# Changing side chains on a minibinder for an archaeal exosome protein

A lysine on one strand of the target, an exosome protein from the TACK group of archaea, lies at the heart of this site. The starting design, an 85-residue minibinder with three helices, meets that lysine with a tryptophan and neighboring aspartates.

Target sequence: MMKMEISFIVHATEDYDKILNALKNTLGVETRRFSRRDLSGHYGNPLIYCKINLDSRESNTVLTRIRDRLDPIDLQFLKQSIDEYYDRNSLYIRLDKQYLCKGQVKFVITDPIKIVVRNIKLDRLMKILFE

Starting binder sequence: SESSDFVYDEIEKVVKEIFKEVIKEKIKNGEKVELSNEELEDVARKSVESLKKKGIKITPFIINRILWLIDDFYAEYLIEHLEKN

Predicted complex (target, then binder):
Amino acid sequence: MMKMEISFIVHATEDYDKILNALKNTLGVETRRFSRRDLSGHYGNPLIYCKINLDSRESNTVLTRIRDRLDPIDLQFLKQSIDEYYDRNSLYIRLDKQYLCKGQVKFVITDPIKIVVRNIKLDRLMKILFE
Amino acid sequence: SESSDFVYDEIEKVVKEIFKEVIKEKIKNGEKVELSNEELEDVARKSVESLKKKGIKITPFIINRILWLIDDFYAEYLIEHLEKN
Repeated sequence: MMKMEISFIVHATEDYDKILNALKNTLGVETRRFSRRDLSGHYGNPLIYCKINLDSRESNTVLTRIRDRLDPIDLQFLKQSIDEYYDRNSLYIRLDKQYLCKGQVKFVITDPIKIVVRNIKLDRLMKILFE
Repeated sequence: SESSDFVYDEIEKVVKEIFKEVIKEKIKNGEKVELSNEELEDVARKSVESLKKKGIKITPFIINRILWLIDDFYAEYLIEHLEKN
């Protein structure tokens, strides 16, 4: 059965509630179940590590939301180069926090919202994302 | 793919070693434990350089995997050392 993990770090300059609301409103994540670990940085500045595990139905909802809202350039690269994001029955993608807060989905290199989808065969994943 | 399993194990080993060295040097120098985005990208760059020397072809997936591992090691490290309690 397909499963999804979403995780990220909230830095002192960022708004925890805003990011969780973005995950709820943009991707359909039931955010009440996020685990939260409060961390204290070197100068006492707060950092928050957030993680949630989603079942197969929730994972399918999030994937379809991503498909529908992903920047067209990123969607085309994902389709043309799926093997750059998918290996061993797992999809690995990294989403921009700021775009997500605007209701948009865009890939990012640094400080991402990390999403791994596990236990999904490539042909099934391709159907969900591109059909 | 079977060869990608060996490559991924080597990537993980290299990234972990470089991450640990960066952290140890910061502690030795009395610097703050948190890493900036620039420092995390430096770990990635050093990892890419090390893997190239080992003959591993650097693809966009390999780069994404390196970044993924750095994020995991950093989160684990922060939890171990900075979690309240």

All structures and binding outcomes here are computed predictions, not measurements. Each mutant is compared with the parent sequence, the best design up to that point. Target residues, such as the lysine, target K114, are labelled as the target's; all others belong to the binder.

## F61R, L82M and E83A

Together, F61R, L82M and E83A leave predicted binding about the same. In helix 3, F61 rests against target E84, Y85 and D87; arginine keeps the E84 contact and hydrogen bonds to the backbone of target D83. M82 touches target L39 and S40 but lacks leucine's backbone hydrogen bond to the latter, and A83 gives up a salt bridge with target R37. These losses may be minor or offset by the gains. The parent sequence stays.

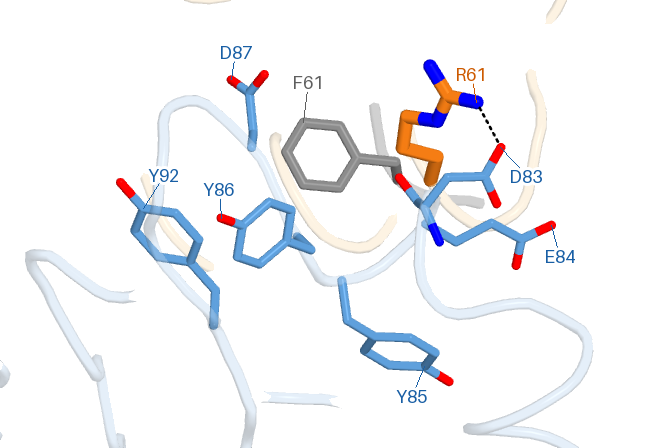
F61R beside target D83, E84, Y85 and D87, with the old side chain gray, the new one orange and target residues blue. In every panel, a dashed line is a polar contact in that particular model; the text counts only contacts that most of the models share.

## E41L

The E41L mutant is predicted to bind more tightly. Both side chains reach from helix 2 to target T110, but leucine probably suits the threonine's methyl group better and avoids the cost of partly burying a charge. N37 now also touches target T110, and K84 packs against target D38. E41L enters the parent sequence.

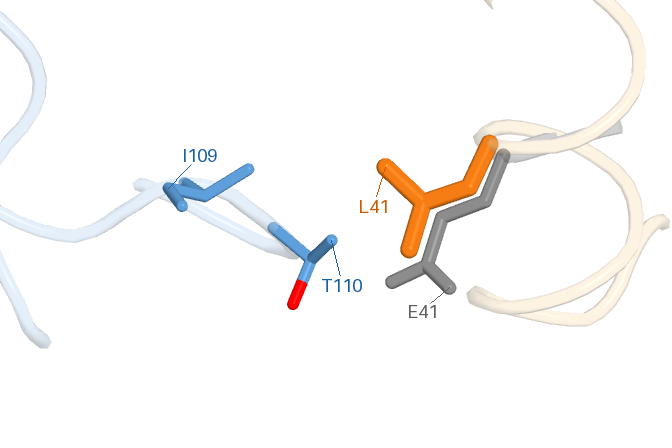
E41L next to target I109 and T110.

## L67D

L67D is expected to reduce affinity sharply. The helix 3 leucine only grazes target R94 and I109, yet with aspartate the binder has no reliable modelled placement. Such light contacts do not explain the loss; aspartate may destabilize the helix or put a charge where the fold needs a nonpolar group. L67 is kept.

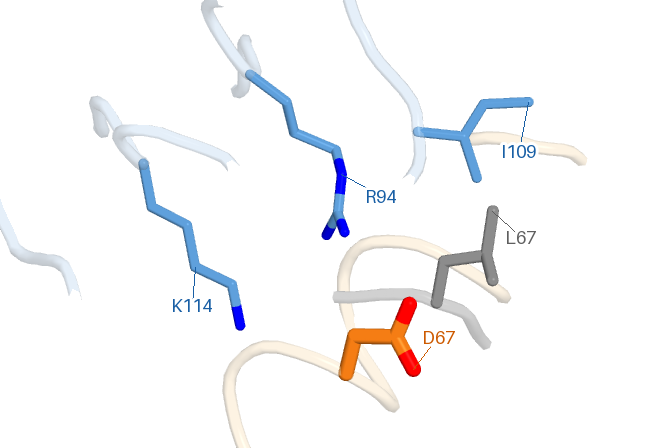
L67D with target R94, I109 and K114.

## P60G

P60G is predicted to strengthen binding greatly. Proline, early in helix 3, presses against target E84, whereas glycine hardly reaches it. No new contact appears, so the benefit may come from removing a rigid ring that crowds the target or restricts how the helix settles. G60 is carried forward.

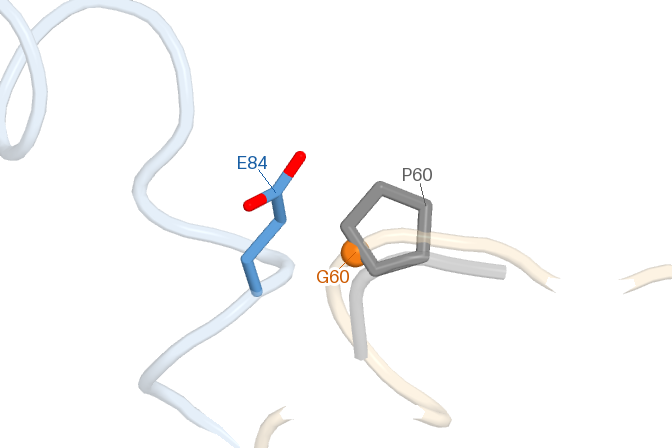
P60G opposite target E84.

## L41H, D72A and L82V

The mutant combining L41H, D72A and L82V is predicted to bind far more weakly, and its position on the target is uncertain. In the parent sequence, L41 meets target T110, D72 forms a salt bridge with target K114, and L82 lies along target S40 and G41. A more polar side chain, a lost charge and a poorer helix former could each contribute. None is adopted.

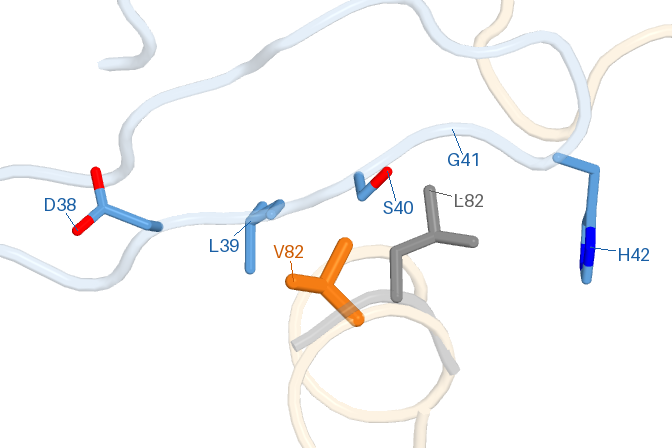
L82V, laid onto the parent sequence's pose, near target L39, S40 and G41.

## W68F and D71Y

With W68F and D71Y, expected affinity hardly moves. Phenylalanine covers the same patch as tryptophan, including target Y92, R94 and K114. Y71 gives up the salt bridge to target R94 but lies against target T110, D111 and P112, hydrogen bonding to the backbone of target D111. N64 also gains hydrogen bonds to target Y92 and R94. The trade appears even, and the parent sequence is unchanged.

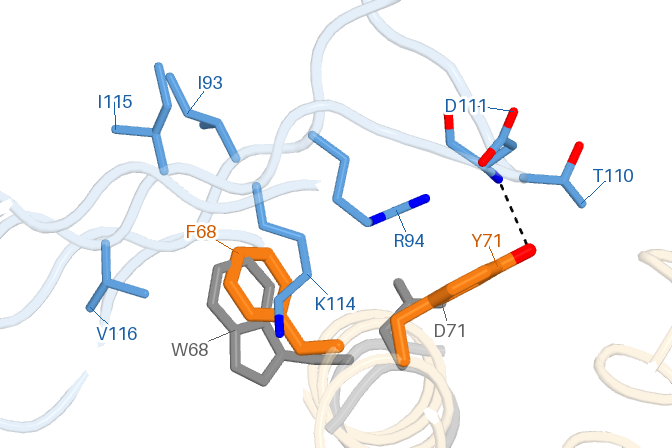
W68F and D71Y among target R94, T110, D111 and K114.

## I79W

I79W is predicted to weaken binding severely. Late in helix 3, isoleucine fits against target R37 and Y49; tryptophan meets target R37 and L39 instead. Contacts also disappear elsewhere, including W68 with target R94 and the backbone hydrogen bond from L82 to target S40. The large ring probably pushes the helix out of position, and I79 stays.

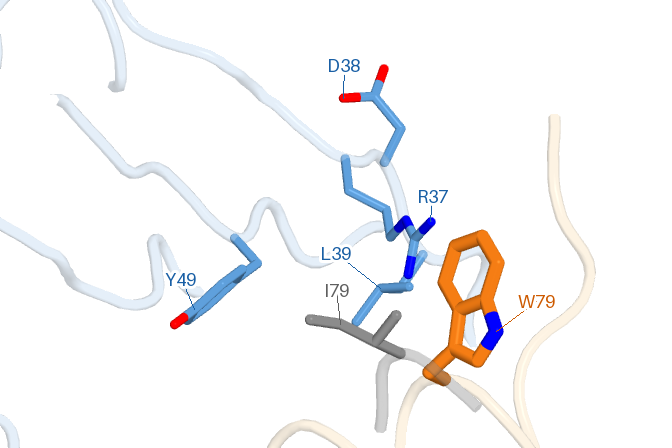
I79W beside target R37, L39 and Y49.

## E34D

A large drop in affinity is expected from E34D. The loop glutamate lies against target G41 and L47, while aspartate, one methylene shorter, only brushes the leucine. Y8 also loses its hydrogen bond and packing with target D87. Because the charge is the same, reach is the likelier issue. The change is discarded.

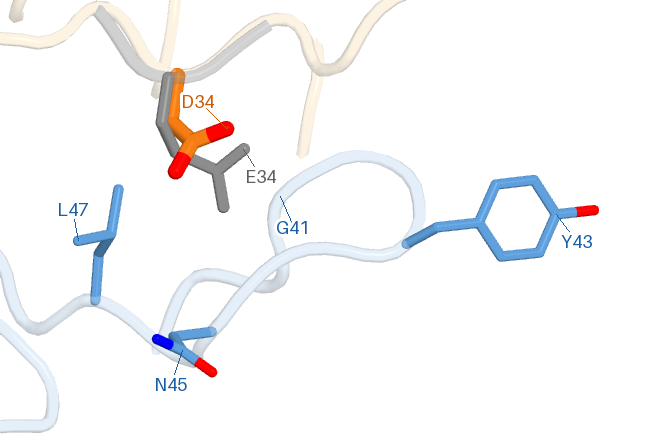
E34D near target G41, Y43, N45 and L47.

## K32S and Y77A

K32S with Y77A is expected to enhance affinity. The loop lysine touches target Y43, and the smaller serine sits against target H42 instead. Position 77 has no lasting contact with the target in either form, though alanine may favor the helix. The effects cannot be separated, and both changes join the parent sequence.

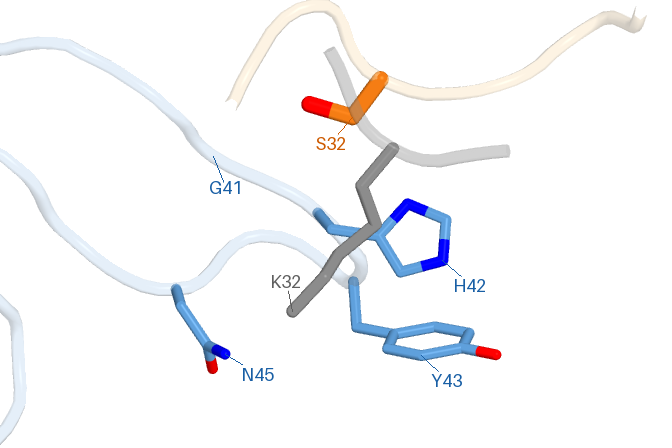
K32S alongside target H42 and Y43.

## L41F and L78F

Pairing L41F with L78F gives much weaker predicted binding, with no dependable model of the complex. In the parent sequence, L41 contacts target T110 and L78 contacts target I9. Phenylalanine is also hydrophobic, so its size or shape is the likely problem at one site or both. The leucines remain.

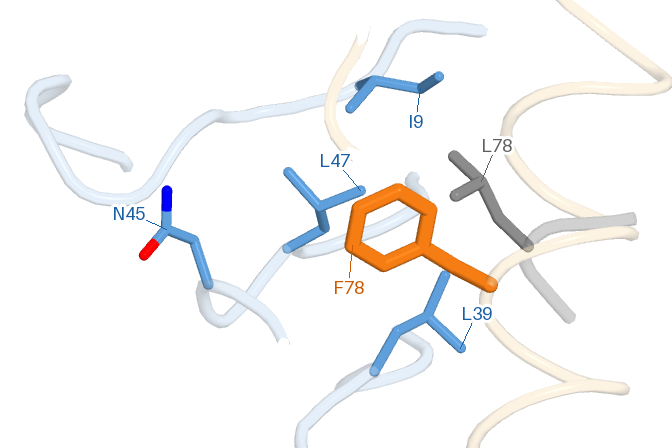
L78F with target I9, L39 and L47.

## G60T

The G60T mutant is predicted to bind more weakly. Threonine restores the packing against target E84 that proline had and glycine nearly lacks. Both larger residues fare worse than glycine, which suggests that this spot needs clearance or backbone freedom more than an added contact. G60 stays.

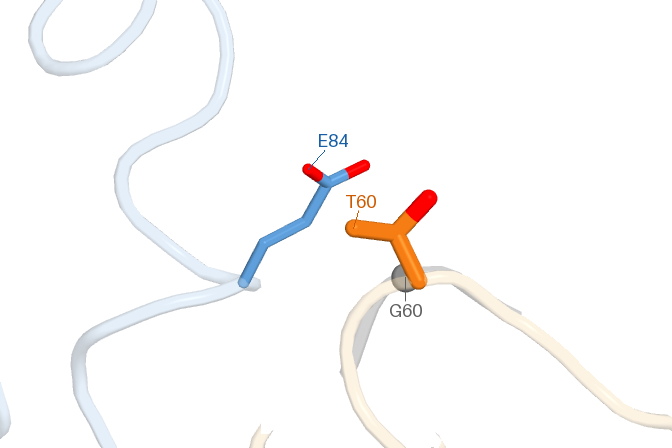
G60T facing target E84.

## E34I

E34I makes little difference to predicted affinity. Isoleucine loses glutamate's hydrogen bond to the backbone of target H42 but still packs against target L47. Nearby, L78 and L82 gain contacts with target L47 and L39, respectively, while S32 leaves target H42. Set beside E34D, this suggests that reaching target L47 matters more than charge. The parent sequence retains E34.

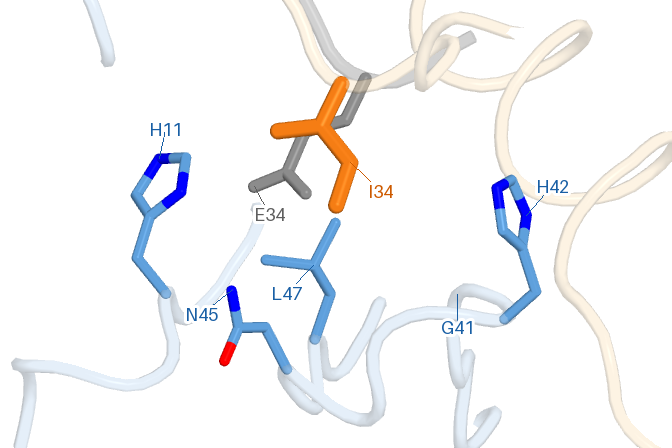
E34I near target G41, H42 and L47.

## E34K, N64Y and L78F

E34K, N64Y and L78F together are expected to reduce affinity greatly, and no convincing bound arrangement emerges. The changes reverse a charge near target H42 and L47, replace an asparagine that hydrogen bonds to the backbone of target E84, and enlarge the residue on target I9. L78F appears in a poor mutant again, making it a suspect, but it has not been tested alone. All three are dropped.

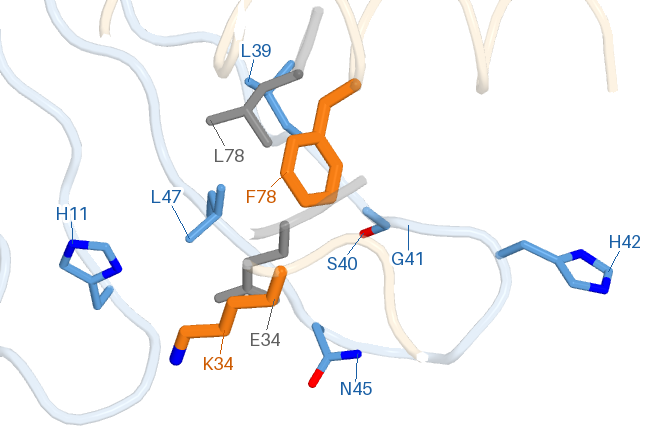
L78F and E34K around target L39, G41, H42 and L47.

## W68V, D71Q and I79E

The mutant carrying W68V, D71Q and I79E is predicted to bind much more weakly. Valine keeps only target Y92 and R94 from tryptophan's patch, and neutral Q71 cannot form the salt bridge with target R94. E79 touches target Y49 but leaves target R37 despite their opposite charges, and E83 loses its salt bridge to that arginine. The cost may be spread along helix 3, and the mutant is set aside.

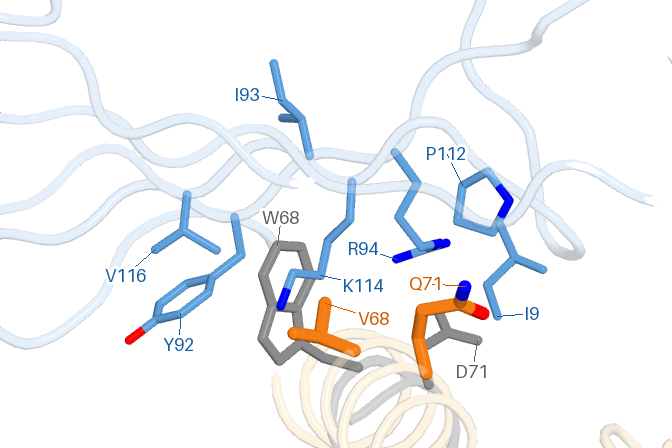
W68V and D71Q by target Y92, R94, P112 and K114.

## I79W, L82V and K84Q

Combining I79W, L82V and K84Q is predicted to weaken binding markedly. W79 touches target L39 in place of target R37 and Y49. The backbone hydrogen bonds from L82 to target S40 and from K84 to target D38 vanish, and S32 and E34 lose their contacts with target H42. I79W was very unfavorable alone, so the other changes need not be responsible. The parent sequence stands.

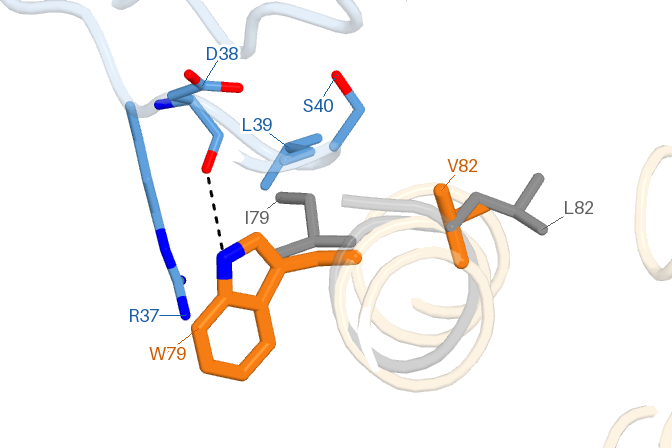
L82V and I79W near target R37, L39 and S40, with the old binder laid onto the new pose.

## W68I

Predicted binding is essentially unchanged by W68I. Isoleucine still meets target Y92, R94 and K114, but no longer reaches target I115 and V116. Meanwhile, L67 shifts from target I109 to target R94. The tryptophan's broad footprint therefore seems dispensable, although the change offers no clear gain and is not adopted.

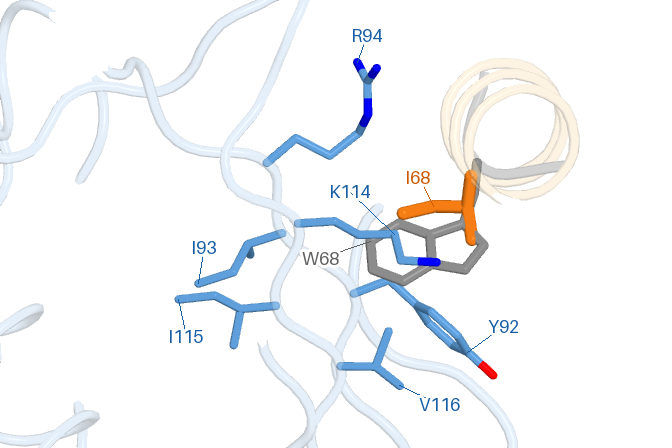
W68I against target Y92, R94, K114, I115 and V116.

## I11T, K24E and W68N

With I11T, K24E and W68N, the binder is predicted to bind more tightly. Asparagine covers less surface than tryptophan but stays against target Y92 and K114, adding a hydrogen bond to target R94 and a backbone hydrogen bond to target K114. Positions 11 and 24, in helix 1, make no persistent target contact before or after, and Y8 loses its hold on target D87. A polar residue plausibly suits this charged patch, though the helix 1 changes could also act through the fold. All three are carried forward.

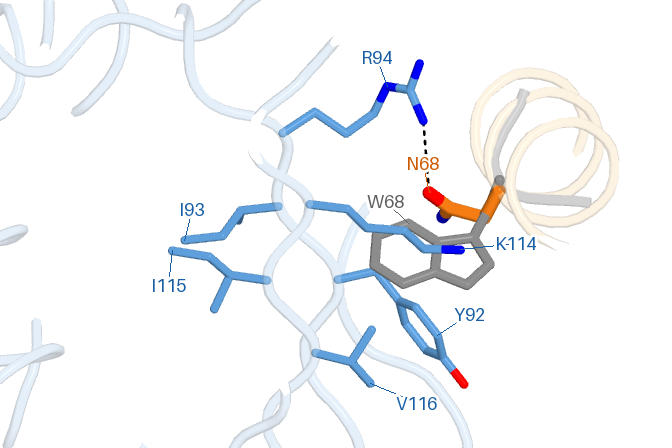
W68N with target Y92, R94 and K114.

## R65F

R65F is expected to leave affinity roughly where it is. Arginine has no stable partner on the target, whereas phenylalanine rests on target Y92. F61 gains contacts with target Y85 and Y86, and Y8 hydrogen bonds to target D87, but N68 loses its hydrogen bond to target R94. These effects may cancel, and R65 remains.

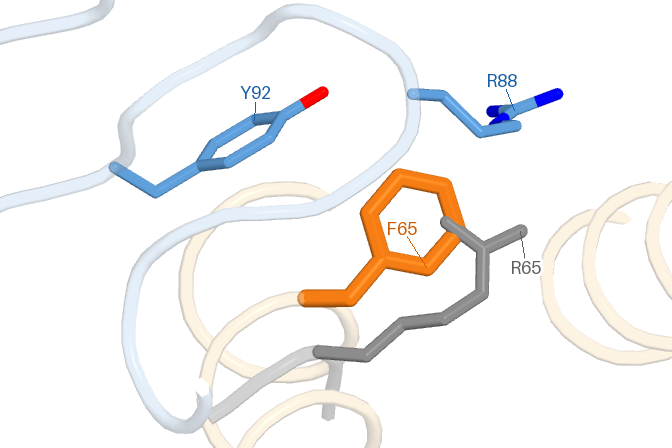
R65F near target R88 and Y92.

## K20E, K26R and K52R

The mutant with K20E, K26R and K52R is predicted to bind about as tightly as the parent sequence. None of these lysines engages the target consistently, and among the replacements only R26 skims it, at target H42. A neutral result fits such peripheral positions, and the changes are not kept.

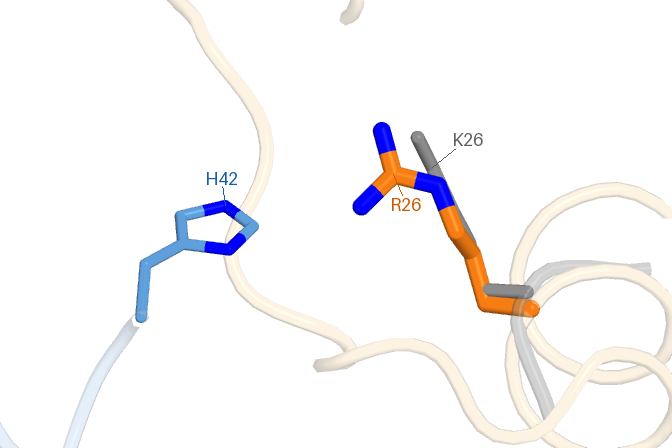
K26R and target H42.

## The resulting design

The best design carries I11T, K24E, K32S, E41L, P60G, W68N and Y77A. It is predicted to bind far more tightly than the starting design, and its interface is modelled with confidence.

Final binder sequence: SESSDFVYDETEKVVKEIFKEVIEEKIKNGESVELSNEELLDVARKSVESLKKKGIKITGFIINRILNLIDDFYAEALIEHLEKN

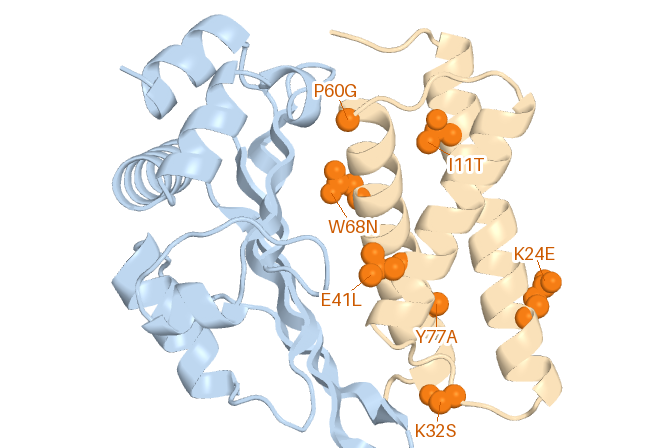
The whole final complex, with the target pale blue, the binder pale orange and side chains that differ from the start as orange spheres.

## What this target wants from a binder

The predictions favor an interface carried mainly by helix 3. Near its start, glycine at position 60 suits the approach to target E84 better than proline or threonine. In the middle, D71 and D72 supply negative charge for the patch formed by target R94 and K114. Position 68 needs no large ring: isoleucine is tolerated, and the best design has a hydrogen-bonding asparagine. Farther along, medium aliphatic side chains are favored, with L78 on target I9 and L39, and I79 on target R37 and Y49. The backbones of L82 and K84 then pair with the target strand at S40 and D38.

Outside that helix, the predictions prefer leucine to glutamate at position 41, against target T110. Position 34 does best with a side chain that packs against target L47, whether glutamate or isoleucine.

The clearest changes to avoid are aspartate at 34 or 67, tryptophan at 79 and added bulk at 60. Phenylalanine at 78, aromatic rings at 41, valine at 82 and removal of the charge at 72 also deserve caution, though they appear only in combinations. Additional contacts do not by themselves improve predicted binding, and the only large gain comes from taking a side chain away.